# An antibody Fv against a VapC family toxin

The target was a type II toxin-antitoxin system VapC family toxin from Luteolibacter sp.

Target sequence: MKYALDTSVVIRLLVGDPLDLAEIALEKIRILNESGCYLWVSDLVVSEAYFALQHHYKISKLEALKALRVFLEAGTILSSGHAAVVLAKGNLASSKPGFVDLLIHSAAIEAQSQLLTCEKSAGKLADVVVLSVK

Starting Fv, numbered sequentially along each chain: VH: EVQLQQSGPELVKPGASVKISCKASGYTITYGPMNWVKQSHGKSLEWIGNISPVDGDTSYNQKFKGKATLTVDKSSTTAYMELRSLTSEDSAVYYCTRPIGLTKYFSYWGQGTTLTVSS VL: DIVMTQSHKFMSTSVGDRVSITCKASQDASNSLAWYQQKPGQSPKLLIYSTSRRLTGVPDRFTGSGSGTDFTFTISSVQAEDLAVYYCQQAYSQPRTFGGGTKLEIK

Backbone model:
Amino acid sequence: MKYALDTSVVIRLLVGDPLDLAEIALEKIRILNESGCYLWVSDLVVSEAYFALQHHYKISKLEALKALRVFLEAGTILSSGHAAVVLAKGNLASSKPGFVDLLIHSAAIEAQSQLLTCEKSAGKLADVVVLSVK
Amino acid sequence: EVQLQQSGPELVKPGASVKISCKASGYTITYGPMNWVKQSHGKSLEWIGNISPVDGDTSYNQKFKGKATLTVDKSSTTAYMELRSLTSEDSAVYYCTRPIGLTKYFSYWGQGTTLTVSS
Amino acid sequence: DIVMTQSHKFMSTSVGDRVSITCKASQDASNSLAWYQQKPGQSPKLLIYSTSRRLTGVPDRFTGSGSGTDFTFTISSVQAEDLAVYYCQQAYSQPRTFGGGTKLEIK
């Protein structure tokens, strides 16, 4: 059996608040994992969690990236997209382009496409066309 | 349900080292770091430090840097704390404990390991 | 380090009484405070987190209040099984620090 996690579940597991709901989520994940179920998250959910950790929970960018990396590296909940690979890169908190821009770029590369962007910092990536005002 | 099982009591001589284990069971997900707490006889609890069970990243209370070393064995879901250069001041009950996620409230506790440092 | 002070090491009470245990932080801990119960021979047990939130299964007679530097744990009607040491803990900054504990004795 396959289960996709939505952002609300991922946030409970990552933040642990409220603790009661977090315990329910952990117990459900434990049961499903012990039953051999495939548990996964999309890049959309990882991206939403990334911003929610920072904006709703006031967690620094550095700590949010670390929490997401550790979450996916634990191996119980798998990335269906590019998030695990991108998060494994160093210095994401200080890098330009940032985490979500790198996810968008990875999706374009997987789709064998050029990426059109207004983000000047993405110009150093392969297969990118930066749009700018002359 | 999450259970934390610690190694048994230790009686050791001053100057020796000891390694206390904490095995997590009940699930394979390790979203909160493993923390260690010292409870001296008749005294409060002191946070020693924590370790991420995934990447082994550690954070220590400054008081315990050089005294405690935290490690983890992912394959056995076991965390370890080594205490070195033991003195009678190290005699205490030591707990492993774990929060859920990024909270810093300790939801799960081991049963404790009594360490006695005696001549 | 934020020093957590529980002013009473011992409190004596009777079944049915209301008891309040205080905890004072040396610096602002916002609302990031927990209360633990440790019964004889047992590990600490988390009862209350974020100052006032009870975990599922913790009886409503246990309440927490306060903010900043002054926090209170209250048992509205003490039961015989409440014989324990109660610890506060700030979760605001590293290192995490605990109060000295308050032993509740039942007459």

All structures and binding outcomes described here were computed, and none was measured.

## The heavy-chain CDR-H3 loop

Design 1 made heavy-chain I100P+G101R+S107T+Y108L, and the modelled interface deteriorated sharply. In the starting baseline, heavy-chain I100 had rested against target G16, L19, A22, E23 and L26, while G101 skimmed target L13, L14 and V15. The variant could not be placed reliably, so its contacts were unknown. Proline restricts the backbone and arginine needs far more room than glycine, so either may have disrupted the loop.

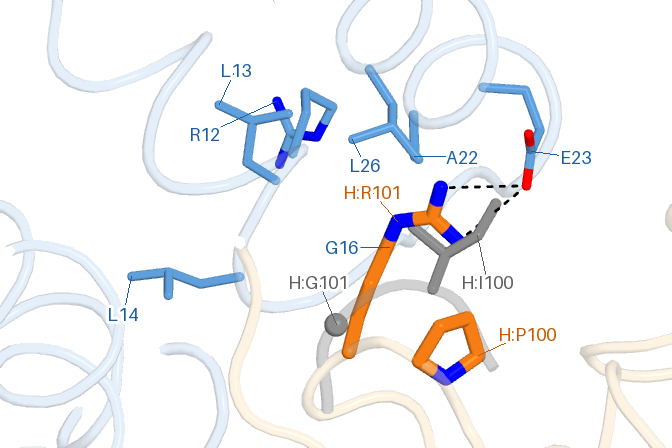
Heavy-chain I100P+G101R near target L13, L14, G16 and L26, with old side chains gray, new ones orange and target residues blue. Only one of the repeated predictions is pictured each time, with dashes for its possible hydrogen bonds; only those that persist from model to model count as bonds in the text.

## CDR-H1 and the neighboring loops

Design 2, heavy-chain I29W+S107L, was predicted to stabilize the complex and became the baseline. Heavy-chain I29 had contacted target L26, I29 and T76, whereas the tryptophan only grazed target A74. At heavy-chain 107, leucine turned a glancing contact with target E23 into a firm one. The contacts pointed to the leucine as the likelier benefit, although the two changes were not separated.

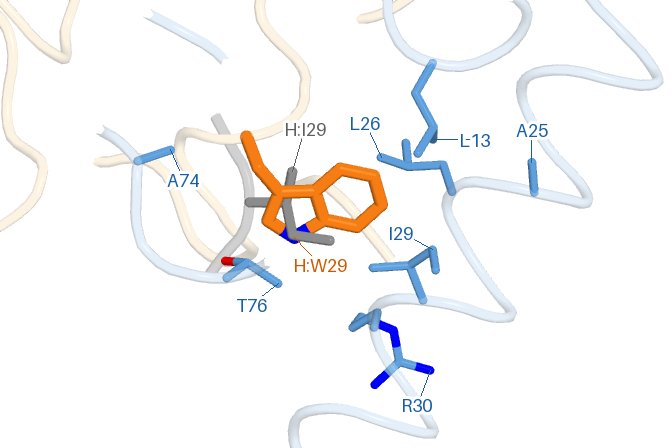
Heavy-chain I29W beside target L26, I29, A74 and T76.

Design 3 combined heavy-chain W29I+Y31N+V54S+T103S and gave a predicted loss. The restored isoleucine reached target L13, L26, I29 and T76. However, N31 exchanged the tyrosine's contacts with target L13 and F71 for one with V70, and S54 kept target V70 but lost E73 and A74. S103 preserved the backbone hydrogen bond to target V15. The smaller polar residues at 31 and 54 may have covered this largely nonpolar surface less well.

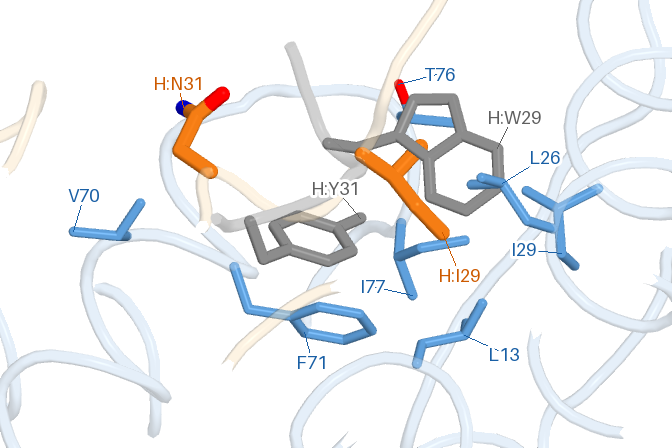
Heavy-chain W29I+Y31N with target L13, L26, V70 and F71.

## CDR-H3 and light-chain CDR-L2

Design 4, heavy-chain L102F + light-chain T56L, was expected to be a weaker binder than the baseline. Phenylalanine added contacts with target L14, I59 and A67, but of the leucine's backbone hydrogen bonds to target L14 and V15, only the first survived. Light-chain L56 kept its backbone bond to target D20 but lacked the hydroxyl that had supplied a second. The added nonpolar contact apparently did not repay these losses.

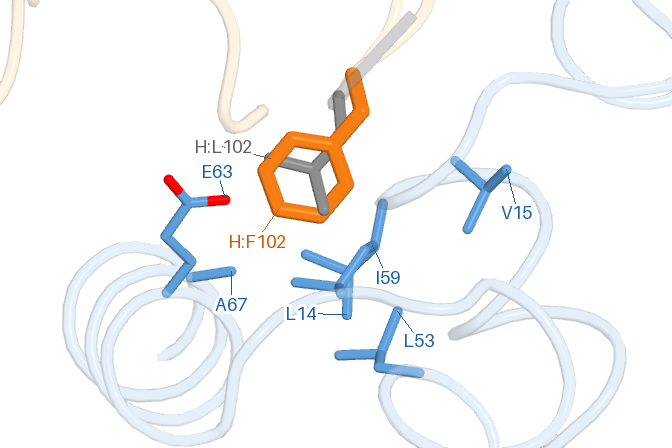
Heavy-chain L102F near target L14, V15, I59 and A67.

With heavy-chain I100L + light-chain L55P, design 5 was predicted to destabilize the complex. Heavy-chain L100 retained target G16, L19, A22 and L26 but lost E23, and light-chain P55 still touched target L19. These small differences explained little, though the shifted side-chain branch or the constrained proline backbone may have fitted less well.

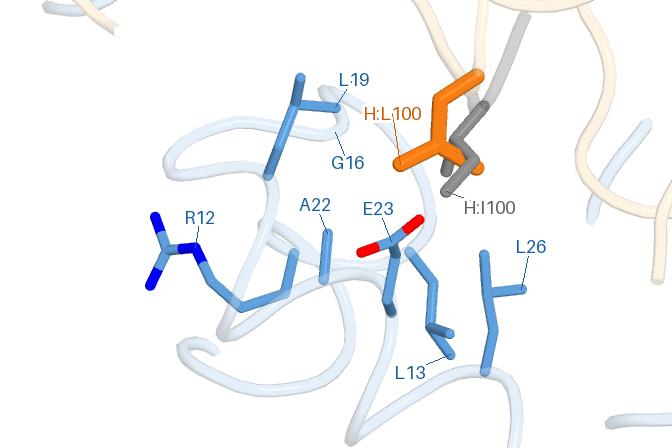
Heavy-chain I100L among target G16, L19, A22, E23 and L26.

## CDR-H2 and its partners

Design 6 made heavy-chain W29I+V54S, and the predicted loss was large. As in design 3, isoleucine regained its hydrophobic neighbors while serine gave up target E73 and A74. Here, heavy-chain I100 also lost target L19, and L107 lost target E23. Extra contacts at one position could therefore accompany a poorer modelled fit overall.

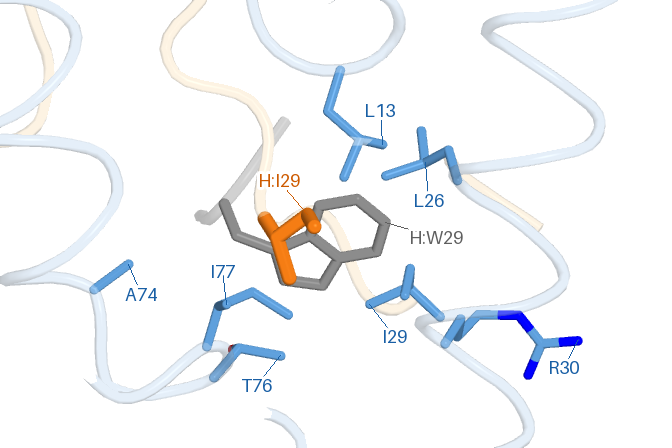
Heavy-chain W29I beside target L13, L26, I29 and T76.

Design 7, heavy-chain D55E + light-chain Y49M, was expected to be a much weaker binder. Heavy-chain D55 had formed a salt bridge with target R69, while light-chain Y49 lay against target L19 and hydrogen-bonded to its backbone. No dependable arrangement emerged for the variant. Glutamate keeps the charge but extends its reach, and methionine lacks both ring and hydroxyl, so either could have been responsible.

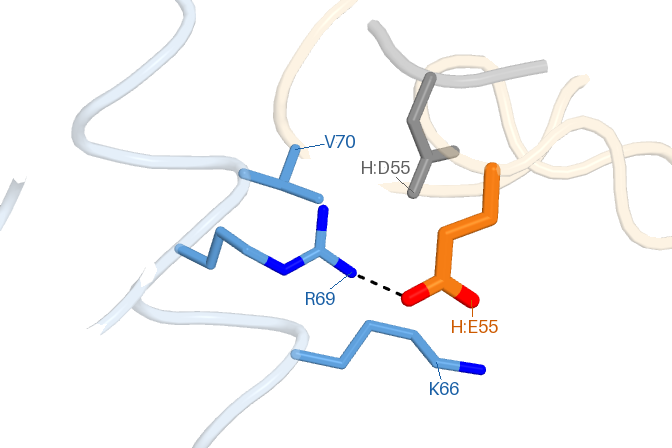
Heavy-chain D55E near target K66, R69 and V70.

In design 8, heavy-chain W29Q+V54A, the modelled interface deteriorated. Glutamine made no lasting contact where tryptophan had brushed target A74, and alanine kept only V70 of the valine's three target partners. A new salt bridge from heavy-chain D55 to target K66 evidently did not compensate. The baseline remained design 2.

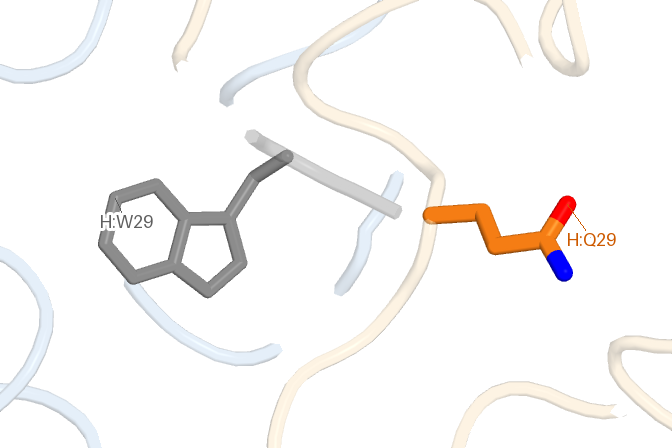
Heavy-chain W29Q, with the old binder laid onto the new pose and no target residue close enough to draw.

## Around target K66 and D20

Design 9 brought a predicted gain with heavy-chain T30N+S52D+T103S + light-chain L55F, and all were carried forward. N30 reached target A74, where threonine had made no stable contact. D52 replaced a serine that grazed target V70 and formed a salt bridge with target K66. S103 kept the threonine's backbone bond to target V15 and its contact with G16. Light-chain F55 extended the leucine's contact with target L19 to D20 and E23. The charge pair and broader ring plausibly outweighed the loss of heavy-chain L102's bond to target V15.

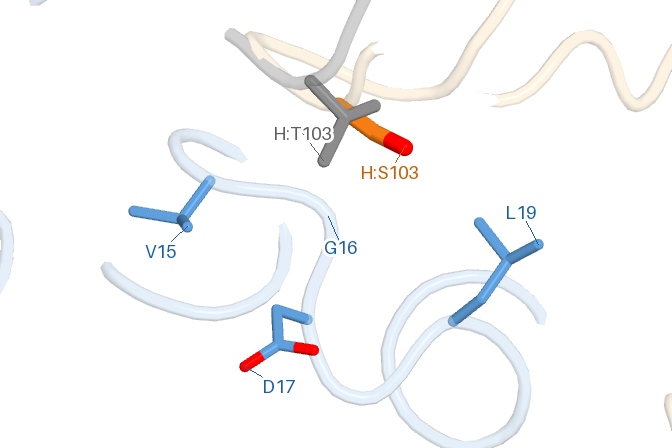
Heavy-chain T103S beside target V15, G16, D17 and L19.

Design 10, heavy-chain L102V + light-chain T56E, was predicted to destabilize the complex severely. The shorter valine kept the backbone bond to target L14 but no longer reached I59. Light-chain E56 lost the threonine's side-chain hydrogen bond to target D20 and placed a negative charge near both D20 and E23. Repulsion at this acidic patch was a likely contributor.

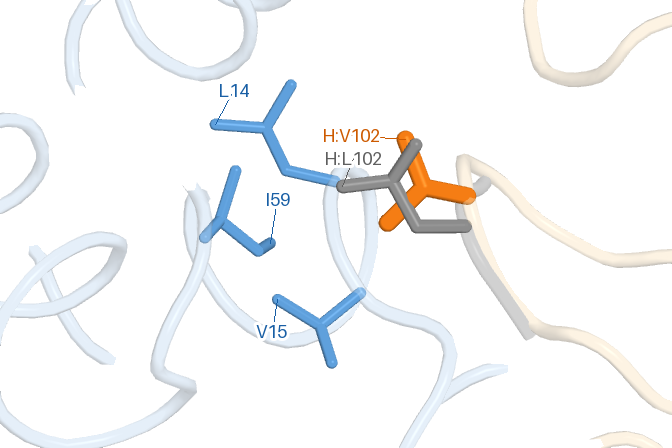
Heavy-chain L102V with target L14, V15 and I59.

## CDR-H1 and the hydrophobic face

Heavy-chain T28P+V54A+L107V made design 11 a weaker predicted binder than the baseline. Proline touched target L26, where threonine had no regular partner, and alanine preserved the contact with target V70. V107 kept target L19 but fell short of E23, while heavy-chain I100 and L102 lost target L26 and I59, respectively.

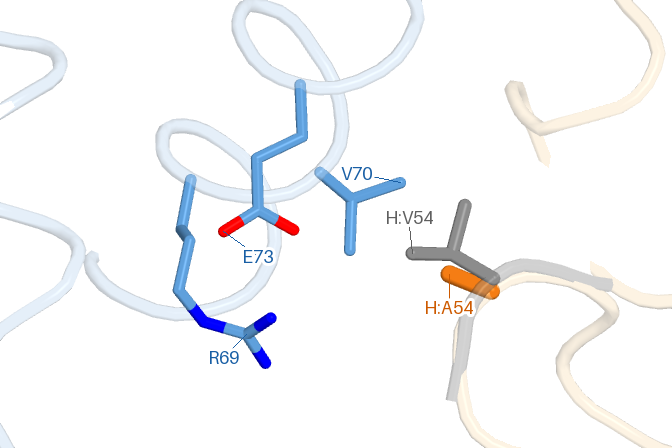
Heavy-chain V54A near target R69, V70 and E73.

Design 12 made heavy-chain T28P+W29L+V54A; the modelled interface improved, and this became the baseline. P28 now nestled against target L26, I29 and R30, with a backbone hydrogen bond to T76. L29 engaged target L13 and F71, whereas the tryptophan had been out of steady contact. A54 still touched target V70. Salt bridges from heavy-chain D55 and D57 were lost, apparently at an acceptable cost. Since design 11 shared T28P+V54A, the difference lay in introducing L29, retaining L107, or both.

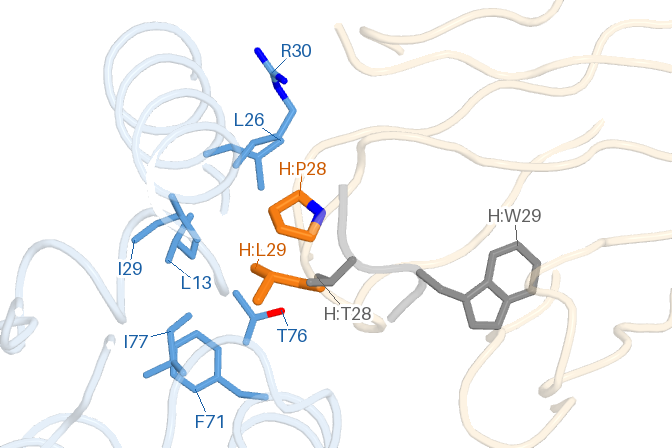
Heavy-chain W29L+T28P near target L13, L26, I29 and F71, with the old binder laid onto the new pose.

A large predicted loss followed heavy-chain G26S+L29I+I100R in design 13. S26 lost the glycine's faint contact with target R30, while I29 added target L26, I29 and T76 to the leucine's partners. R100 gained a salt bridge to target E23 and a hydrogen bond to the L13 backbone, but lost A22. Heavy-chain P28 also left target L26 and I29. Displacing the proline and putting a charge among nonpolar residues may have cost more than the new bonds returned.

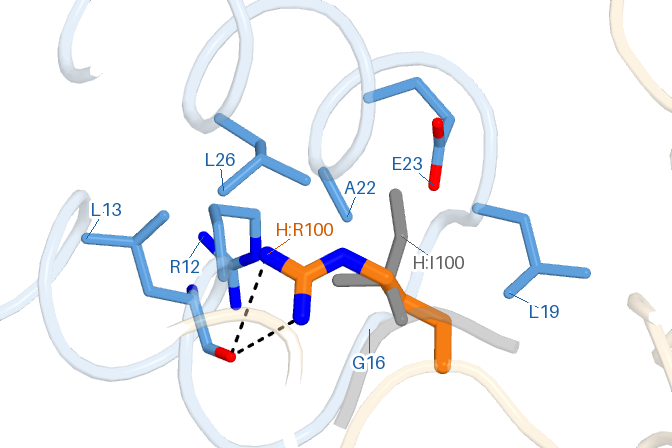
Heavy-chain I100R among target L13, G16, A22, E23 and L26.

Design 14, heavy-chain Y31V+P33V, was expected to be a stronger binder and replaced the baseline. V31 gave up the tyrosine's hydrogen bond to target E63, kept L14, A67 and V70, and added F71, suggesting a snug nonpolar fit. Neither residue at heavy-chain 33 contacted the target consistently, although replacing proline could have helped indirectly through loop shape.

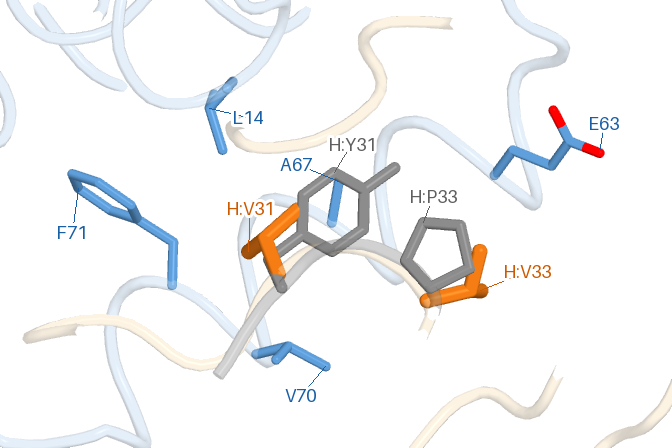
Heavy-chain Y31V+P33V with target L14, E63, A67, V70 and F71.

In design 15, heavy-chain G26I+G101H, the modelled interface deteriorated greatly. Both glycines had only skimmed the target. I26 now pressed against target R30, and H101 contacted target L13 and L14 and hydrogen-bonded to the L13 backbone. Meanwhile, heavy-chain P28 lost target I29, and I100 and Y108 both lost target L26. The added bulk probably pushed established contacts apart.

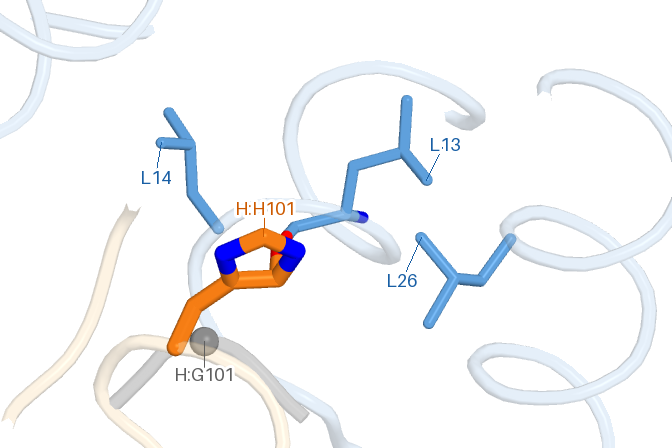
Heavy-chain G101H near target L13, L14 and L26.

## The assembled interface

Design 14 was the best overall, with a confidently modelled interface and a large predicted gain over the start. It carried heavy-chain T28P+I29L+T30N+Y31V+P33V+S52D+V54A+T103S+S107L + light-chain L55F.

Final sequence: VH: EVQLQQSGPELVKPGASVKISCKASGYPLNVGVMNWVKQSHGKSLEWIGNIDPADGDTSYNQKFKGKATLTVDKSSTTAYMELRSLTSEDSAVYYCTRPIGLSKYFLYWGQGTTLTVSS VL: DIVMTQSHKFMSTSVGDRVSITCKASQDASNSLAWYQQKPGQSPKLLIYSTSRRFTGVPDRFTGSGSGTDFTFTISSVQAEDLAVYYCQQAYSQPRTFGGGTKLEIK

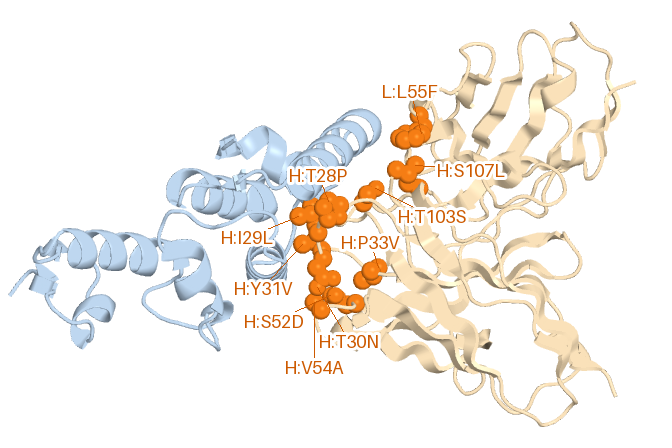
The whole final complex, with the target pale blue, the binder pale orange and side chains that differ from the start as orange spheres.

The predictions favored compact nonpolar side chains over target L13, L14, L26, I29, V70 and F71, supplied by heavy-chain P28, L29, V31, A54 and I100. Heavy-chain L102 and S103 provided backbone hydrogen bonds to target L14 and V15, L107 reached target E23, and aspartates at 52 and 55 paired with target K66. Around target L19 and D20, the preferred light-chain residues were aromatic at 49 and 55, with a hydroxyl-bearing threonine at 56.

Because changes always came in groups, the warnings are inferences. The predictions argued against replacing the heavy-chain glycines at 26 and 101, I100 or L102, against serine at heavy-chain 54, and against negative charge beside target D20 and E23. They favored added contact chiefly when the nonpolar fit around target L26 was preserved.